# Shaping a minibinder against a DUF4440 domain

Target, a DUF4440 domain-containing protein from an Acidobacteriota bacterium: MGALEFSSRSQAADRGECKMTEAEVLRMHVDLFNGALKSRAWDQLAAIYSDDYMLVRPDGSVLSKEEVLKDLRVGGLEFKNIEIADTKVRIHGDTAILTAVSRTVTSRQAEATTSHFRLVAVYAAEQGRPRLVHFQSVLLPN

Starting binder, 88 residues: NLNRARFSEPEYEAFNELLVFARRVAGSPDARERLEEAARRIIERAARQGVPEEELEAVRRLLEEVIRRFEENGYSREFIDYLWFQVF

Modelled complex:
Amino acid sequence: MGALEFSSRSQAADRGECKMTEAEVLRMHVDLFNGALKSRAWDQLAAIYSDDYMLVRPDGSVLSKEEVLKDLRVGGLEFKNIEIADTKVRIHGDTAILTAVSRTVTSRQAEATTSHFRLVAVYAAEQGRPRLVHFQSVLLPN
Amino acid sequence: NLNRARFSEPEYEAFNELLVFARRVAGSPDARERLEEAARRIIERAARQGVPEEELEAVRRLLEEVIRRFEENGYSREFIDYLWFQVF
Repeated sequence: MGALEFSSRSQAADRGECKMTEAEVLRMHVDLFNGALKSRAWDQLAAIYSDDYMLVRPDGSVLSKEEVLKDLRVGGLEFKNIEIADTKVRIHGDTAILTAVSRTVTSRQAEATTSHFRLVAVYAAEQGRPRLVHFQSVLLPN
Repeated sequence: NLNRARFSEPEYEAFNELLVFARRVAGSPDARERLEEAARRIIERAARQGVPEEELEAVRRLLEEVIRRFEENGYSREFIDYLWFQVF
């Protein structure tokens, strides 16, 4: 398929497709994803998660997109504040790997706590849009 | 062990209530007894609200597992904060 490779290069130059830049990945994560968590915007979250999204939790459990949306909606957790720092974005083709340190304030039944952790979030371009395909975190000492 | 993705709504409600209470009593010398009392109150409330017996037994097993794991981790707030964080 050598002729298609030449075509693909030409198509990439002409298409206004999603480009995975550091700025675009940070906007997707900080403004859109974290914003949707804080506002409990379930439809926006569902649009950001890839259909094959995987969450790996610190206890080793693994959740799919539908499982995490159910847990967020029914589980009673509210995100009060999400601050990230030490951000690094590594671009590999149509995939971006974001790592950062977070201090996230959550509450349940009016009881609040701050979690300090390092996150890994992976975004992939799907049909012209970045979608969150993987999230994983490790708790850090306070 | 704790697969929250498979919780029923009564299990979610009970888990969250016990977790919040566990965080408050973490480090207390009577944490075990207070957690067991809280679990009994949670079950009694769920029964009064009409939760079917099969679901009540599942809720009881869940709360017993949470208390056992909290005990295994020395009733520490750090462990409760670890369980707390399992959310996105």

The target site is a hollow lined by F33, L37, F79, F117 and F135, with R57, D71, R108 and E111 among the charged residues around it. The binder's C-terminal loop reaches inside, while its N-terminal loop, first helix and fourth helix meet the rim. All structures and binding outcomes here come from computation, not measurement.

Each variant changes the working design, the best binder so far. Substitutions always refer to the binder.

## The N-terminal loop and first helix

Problem: L2, in the N-terminal loop, only grazes target D59. What does L2N do?

Solution: The variant ranks lower and is dropped. Asparagine finds no lasting partner, but so little contact is lost that it hardly explains the result.

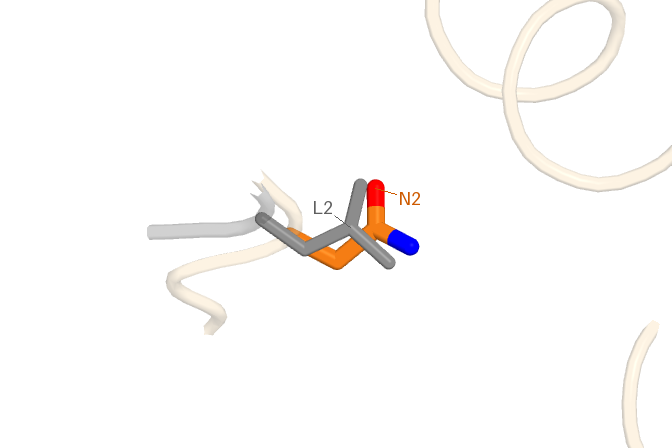
L2N, with no target residue near enough to draw; close-ups show the old side chain gray, the new orange and target residues blue. Only one of the repeated predictions is pictured each time, with dashes for its possible hydrogen bonds; the description keeps to bonds found in a majority of the models.

Problem: E17, on the first helix, brushes target Q109. How does the aromatic substitution E17Y fare?

Solution: It is predicted to weaken binding, so E17 stays. Tyrosine also just brushes Q109, leaving the cause unclear.

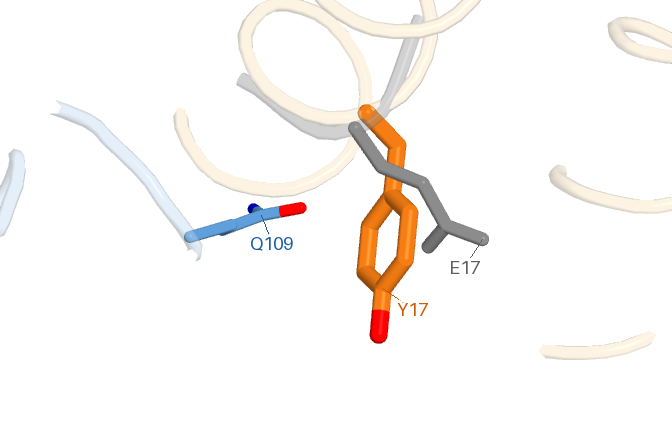
E17Y beside target Q109.

## The loops at both ends

Problem: Binder R4 lies near the likewise positive target R57 and R108, while binder V87 rests on target L77. What follows from R4T+V87G?

Solution: The modelled interface improves, and the pair enters the working design. T4 hydrogen-bonds to target R57 and D71, while G87 only skims target L55. Binder Q86 gains a hydrogen bond to R57, though binder R23 loses its salt bridge with target E111. Trading repulsion for hydrogen bonds plausibly helps, but neither substitution is tested alone.

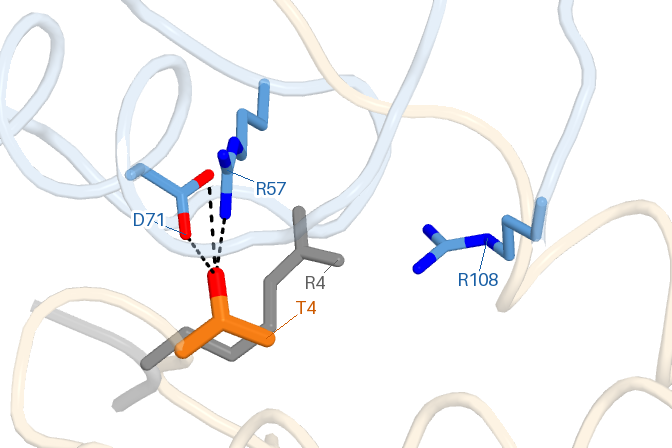
R4T with target R57, D71 and R108.

Problem: Q86, in the C-terminal loop, hydrogen-bonds to target R57 and lies against it. What happens with the negatively charged Q86D?

Solution: The calculation disfavors it, and Q86 remains. Aspartate holds no steady contact, perhaps because it is too short to meet R57 as glutamine does.

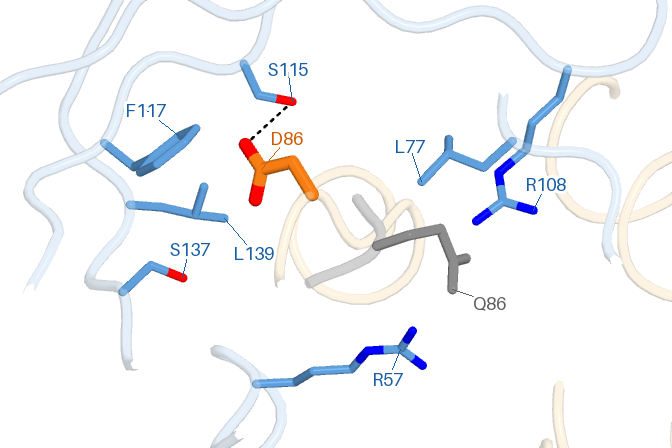
Q86D with nearby target residues, including R57 and R108.

Problem: Binder A5 packs against target L63 and E67, its backbone bonded to K70. Binder F85 sits on target P58, S115, F117, S137 and L139. How does A5R+F85M rank?

Solution: It ranks lower, and neither is kept. R5 gains a salt bridge to target E67 and a hydrogen bond to the V62 backbone, but loses the K70 bond. M85 no longer reaches S137, and binder F88 shifts away from target L37 and Y49. Either substitution could be responsible.

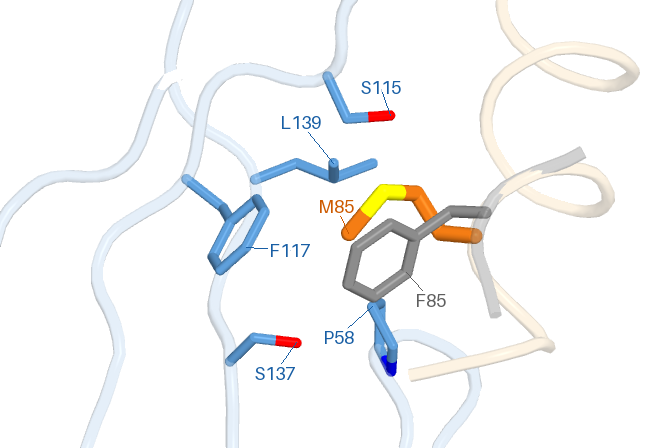
F85M among target P58, S115, F117, S137 and L139.

## Around the polar rim

Problem: R24, on the first helix, forms a salt bridge with target E111. What is the effect of R24N?

Solution: The ranking holds about level, and the working design keeps R24. Asparagine makes no steady contact, so the bridge appears to add little.

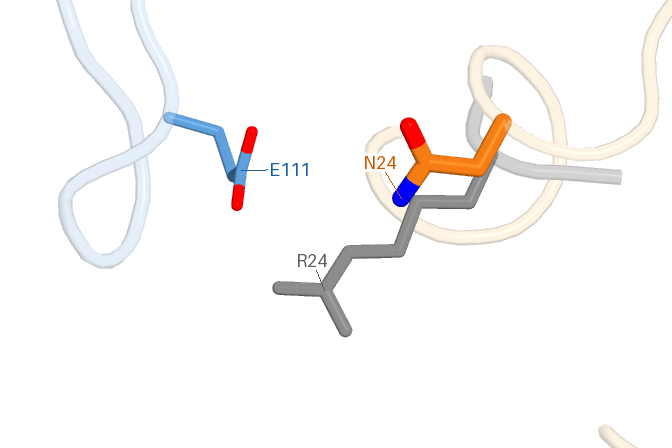
R24N near target E111.

Problem: Binder Q86 still packs on target R57 and hydrogen-bonds to it. What does a ring do here, in Q86F?

Solution: The modelled interface deteriorates, so glutamine stays. Phenylalanine keeps the packing and a backbone bond to R57, but its side chain cannot hydrogen-bond; binder E9 also leaves target V74. Together with Q86D, this suggests that glutamine's combination of reach and polarity suits the spot.

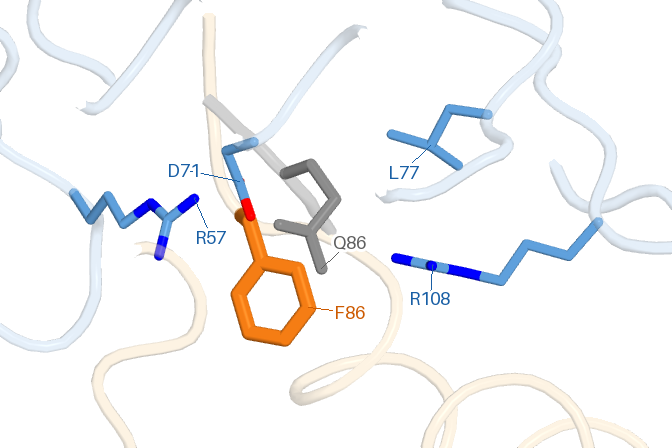
Q86F with target R57, D71, L77 and R108.

Problem: D81, on the fourth helix, has only a glancing contact with target T113. How does D81Q fare?

Solution: It is predicted to strengthen binding and is carried forward. Glutamine hydrogen-bonds to T113 and S115 on a target strand, probably thanks to its extra length. The gain comes despite a few losses, including binder R23's bond to T113.

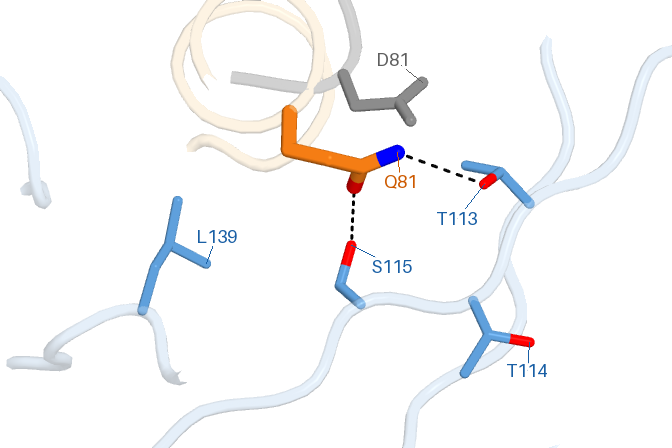
D81Q with target T113, T114, S115 and L139.

Problem: Binder T4 hydrogen-bonds to target R57 and D71. Histidine is also polar, so what does T4H do?

Solution: The variant ranks far lower and is discarded. Histidine makes only slight contact with either residue. Its bulkier ring seems unable to take up the geometry of threonine's hydroxyl.

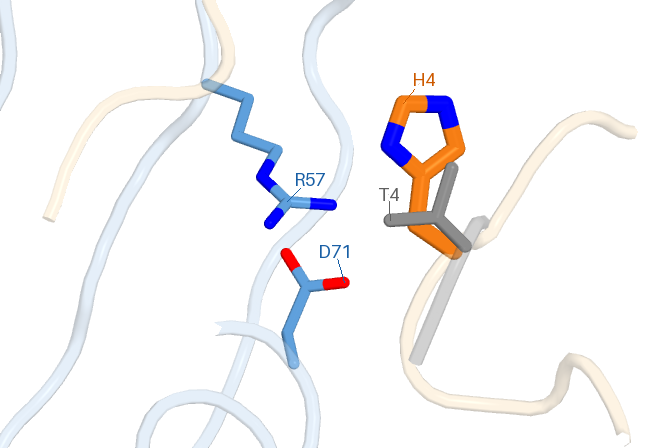
T4H with target R57 and D71.

Problem: L83, on the fourth helix, scarcely meets target R108. What comes of the polar substitution L83Q?

Solution: It is disfavored by the calculation, and leucine remains. Glutamine is just as marginal against R108, so target contacts offer no explanation.

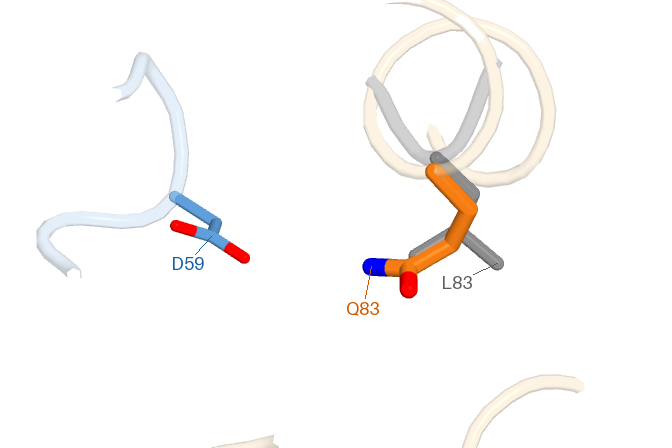
L83Q with target D59.

Problem: L83D puts a negative charge in place of that same leucine, near the positive target R108. How does it rank?

Solution: Predicted binding weakens sharply, and L83 stays. Aspartate does form a salt bridge with R108, but binder R23 now approaches that like charge. Binder Q81 loses its bond to target S115, and binder W84 its bond to T106. Since both polar replacements rank lower, leucine may support the binder's own packing and thereby position its neighbors.

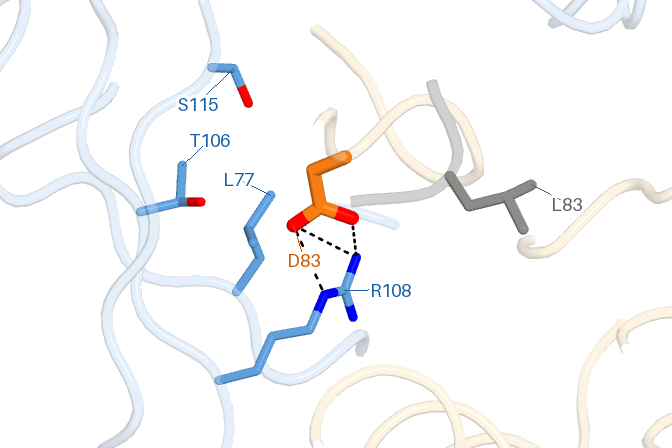
L83D with target L77, T106, R108 and S115, the old binder overlaid on the new pose.

## The hollow and its surroundings

Problem: The binder's terminal F88 packs among target F33, L37, L72, F79, F117 and F135, with backbone hydrogen bonds to Y49 and Y53. What happens with the smaller F88V?

Solution: The calculation favors it, and V88 joins the working design. Valine retains both backbone bonds and packs on target L37, V68, L72 and F79. Binder F85 moves toward target L77 and F79, away from P58 and L139. A smaller end residue may let the loop settle more comfortably.

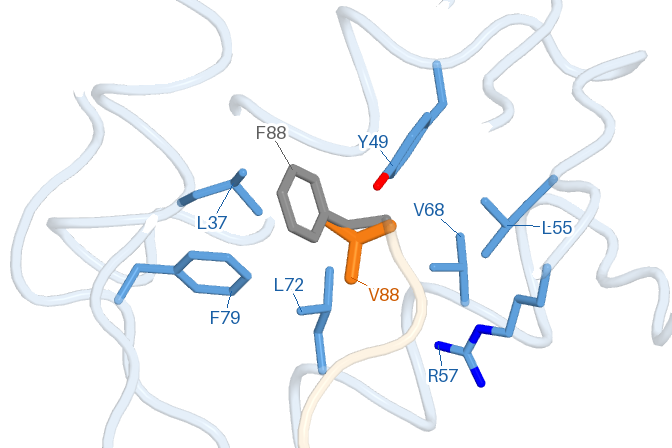
F88V with target residues including L37, Y49, V68, L72 and F79.

Problem: A46, on the binder's second helix, has no regular target contact, while V88 sits against target L37, V68, L72 and F79. What does A46L+V88P do?

Solution: The ranking is essentially unchanged, and the pair is not adopted. L46 stays clear of the target. P88 keeps the backbone bonds and packs on target F33, L37, F79 and F135, while binder F85 returns to P58 and L139. Another compact nonpolar residue seems acceptable at 88, though proline is not tested alone.

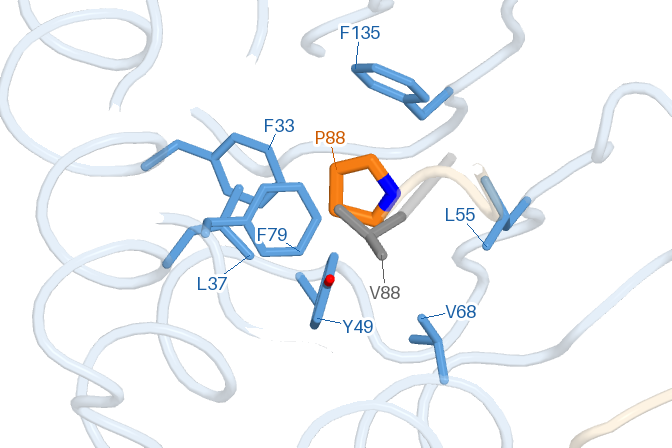
V88P with target residues including F33, L37, F79 and F135.

Problem: Back at the rim, binder A5 lies against target L63 and E67 and has a backbone bond to K70. How does A5D fare?

Solution: The modelled interface deteriorates greatly, so alanine stays. Aspartate keeps those contacts but brings its negative charge beside E67, and binder F7 loses its own backbone bond to K70. Repulsion probably unsettles the loop.

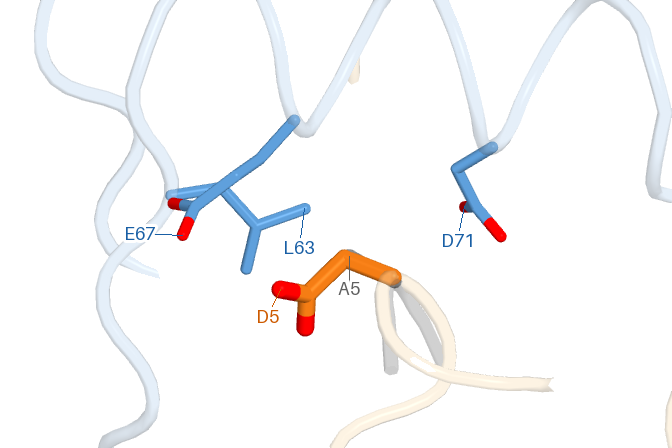
A5D with target L63, E67 and D71.

Problem: Binder F85 currently packs on target L77, F79, S115 and F117. What does the larger ring of F85W do?

Solution: The variant ranks higher and becomes the working design. Tryptophan gives up L77 but extends to target F135 and L139 and hydrogen-bonds to S137. A broad ring with a polar nitrogen likely suits this largely nonpolar wall and its serines, even though binder Q81 loses its bond to S115.

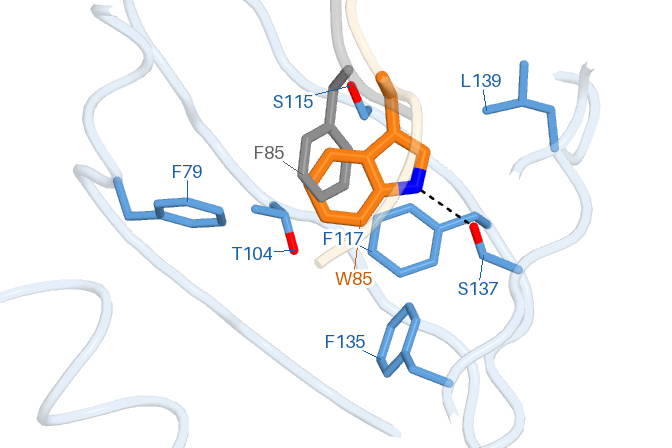
F85W with target residues including F79, F117, F135, S137 and L139.

Problem: Y82, on the fourth helix, covers target P58, D59 and L139 and hydrogen-bonds to the D59 backbone. What follows from Y82M?

Solution: Predicted binding is about the same, and Y82 is retained. Methionine loses D59 but still covers P58 and L139, suggesting that this nonpolar packing matters more than the hydrogen bond.

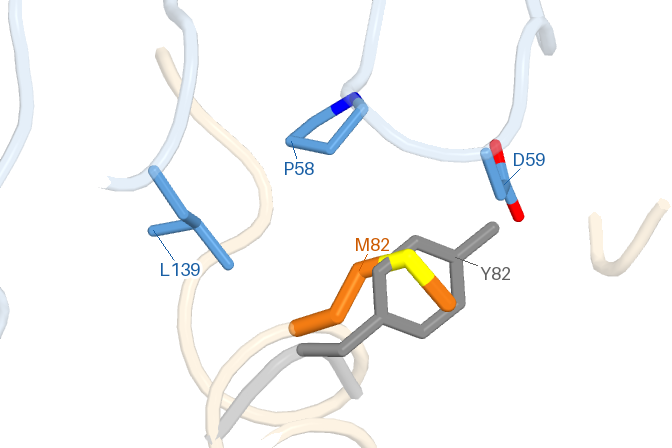
Y82M with target P58, D59 and L139.

## What this target asks of a binder

The best design carries R4T+D81Q+F85W+V87G+F88V. It ranks far above the start, and its interface is predicted with confidence.

Final sequence: NLNTARFSEPEYEAFNELLVFARRVAGSPDARERLEEAARRIIERAARQGVPEEELEAVRRLLEEVIRRFEENGYSREFIQYLWWQGV

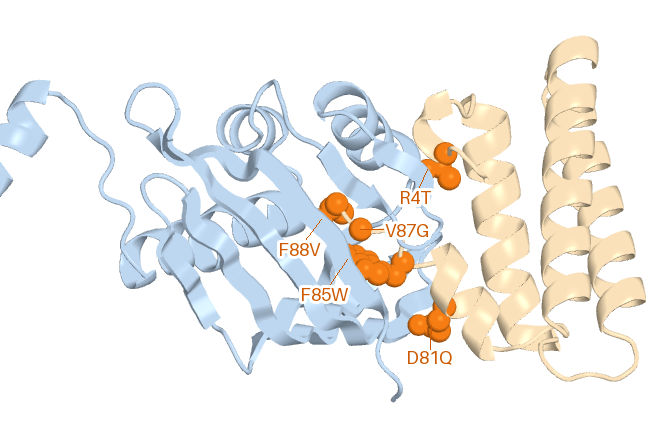
The final complex, with the target pale blue, the binder pale orange and side chains that differ from the start as orange spheres.

In the hollow, the predictions favor a large aromatic at binder position 85, with tryptophan also bonding to target S137. They prefer a compact nonpolar residue at 88, its backbone held by target Y49 and Y53. Binder W84, never varied, lies against target S107, R108 and T113.

At the rim, they favor threonine at binder position 4 for target R57 and D71, alanine at 5, and glutamine at both 81 and 86, facing target T113 and R57 respectively. Position 82 accepts tyrosine or methionine over target P58 and L139, and the salt bridge from 24 appears optional. Glycine at 87 is supported only in combination with T4.

The calculations argue most strongly against histidine at 4, a negative charge at 5 beside target E67, and aspartate at 83. They also favor leaving L2, E17 and L83 in place, although these hardly touch the target. A new salt bridge is no guarantee of better predicted binding when neighboring contacts are lost with it.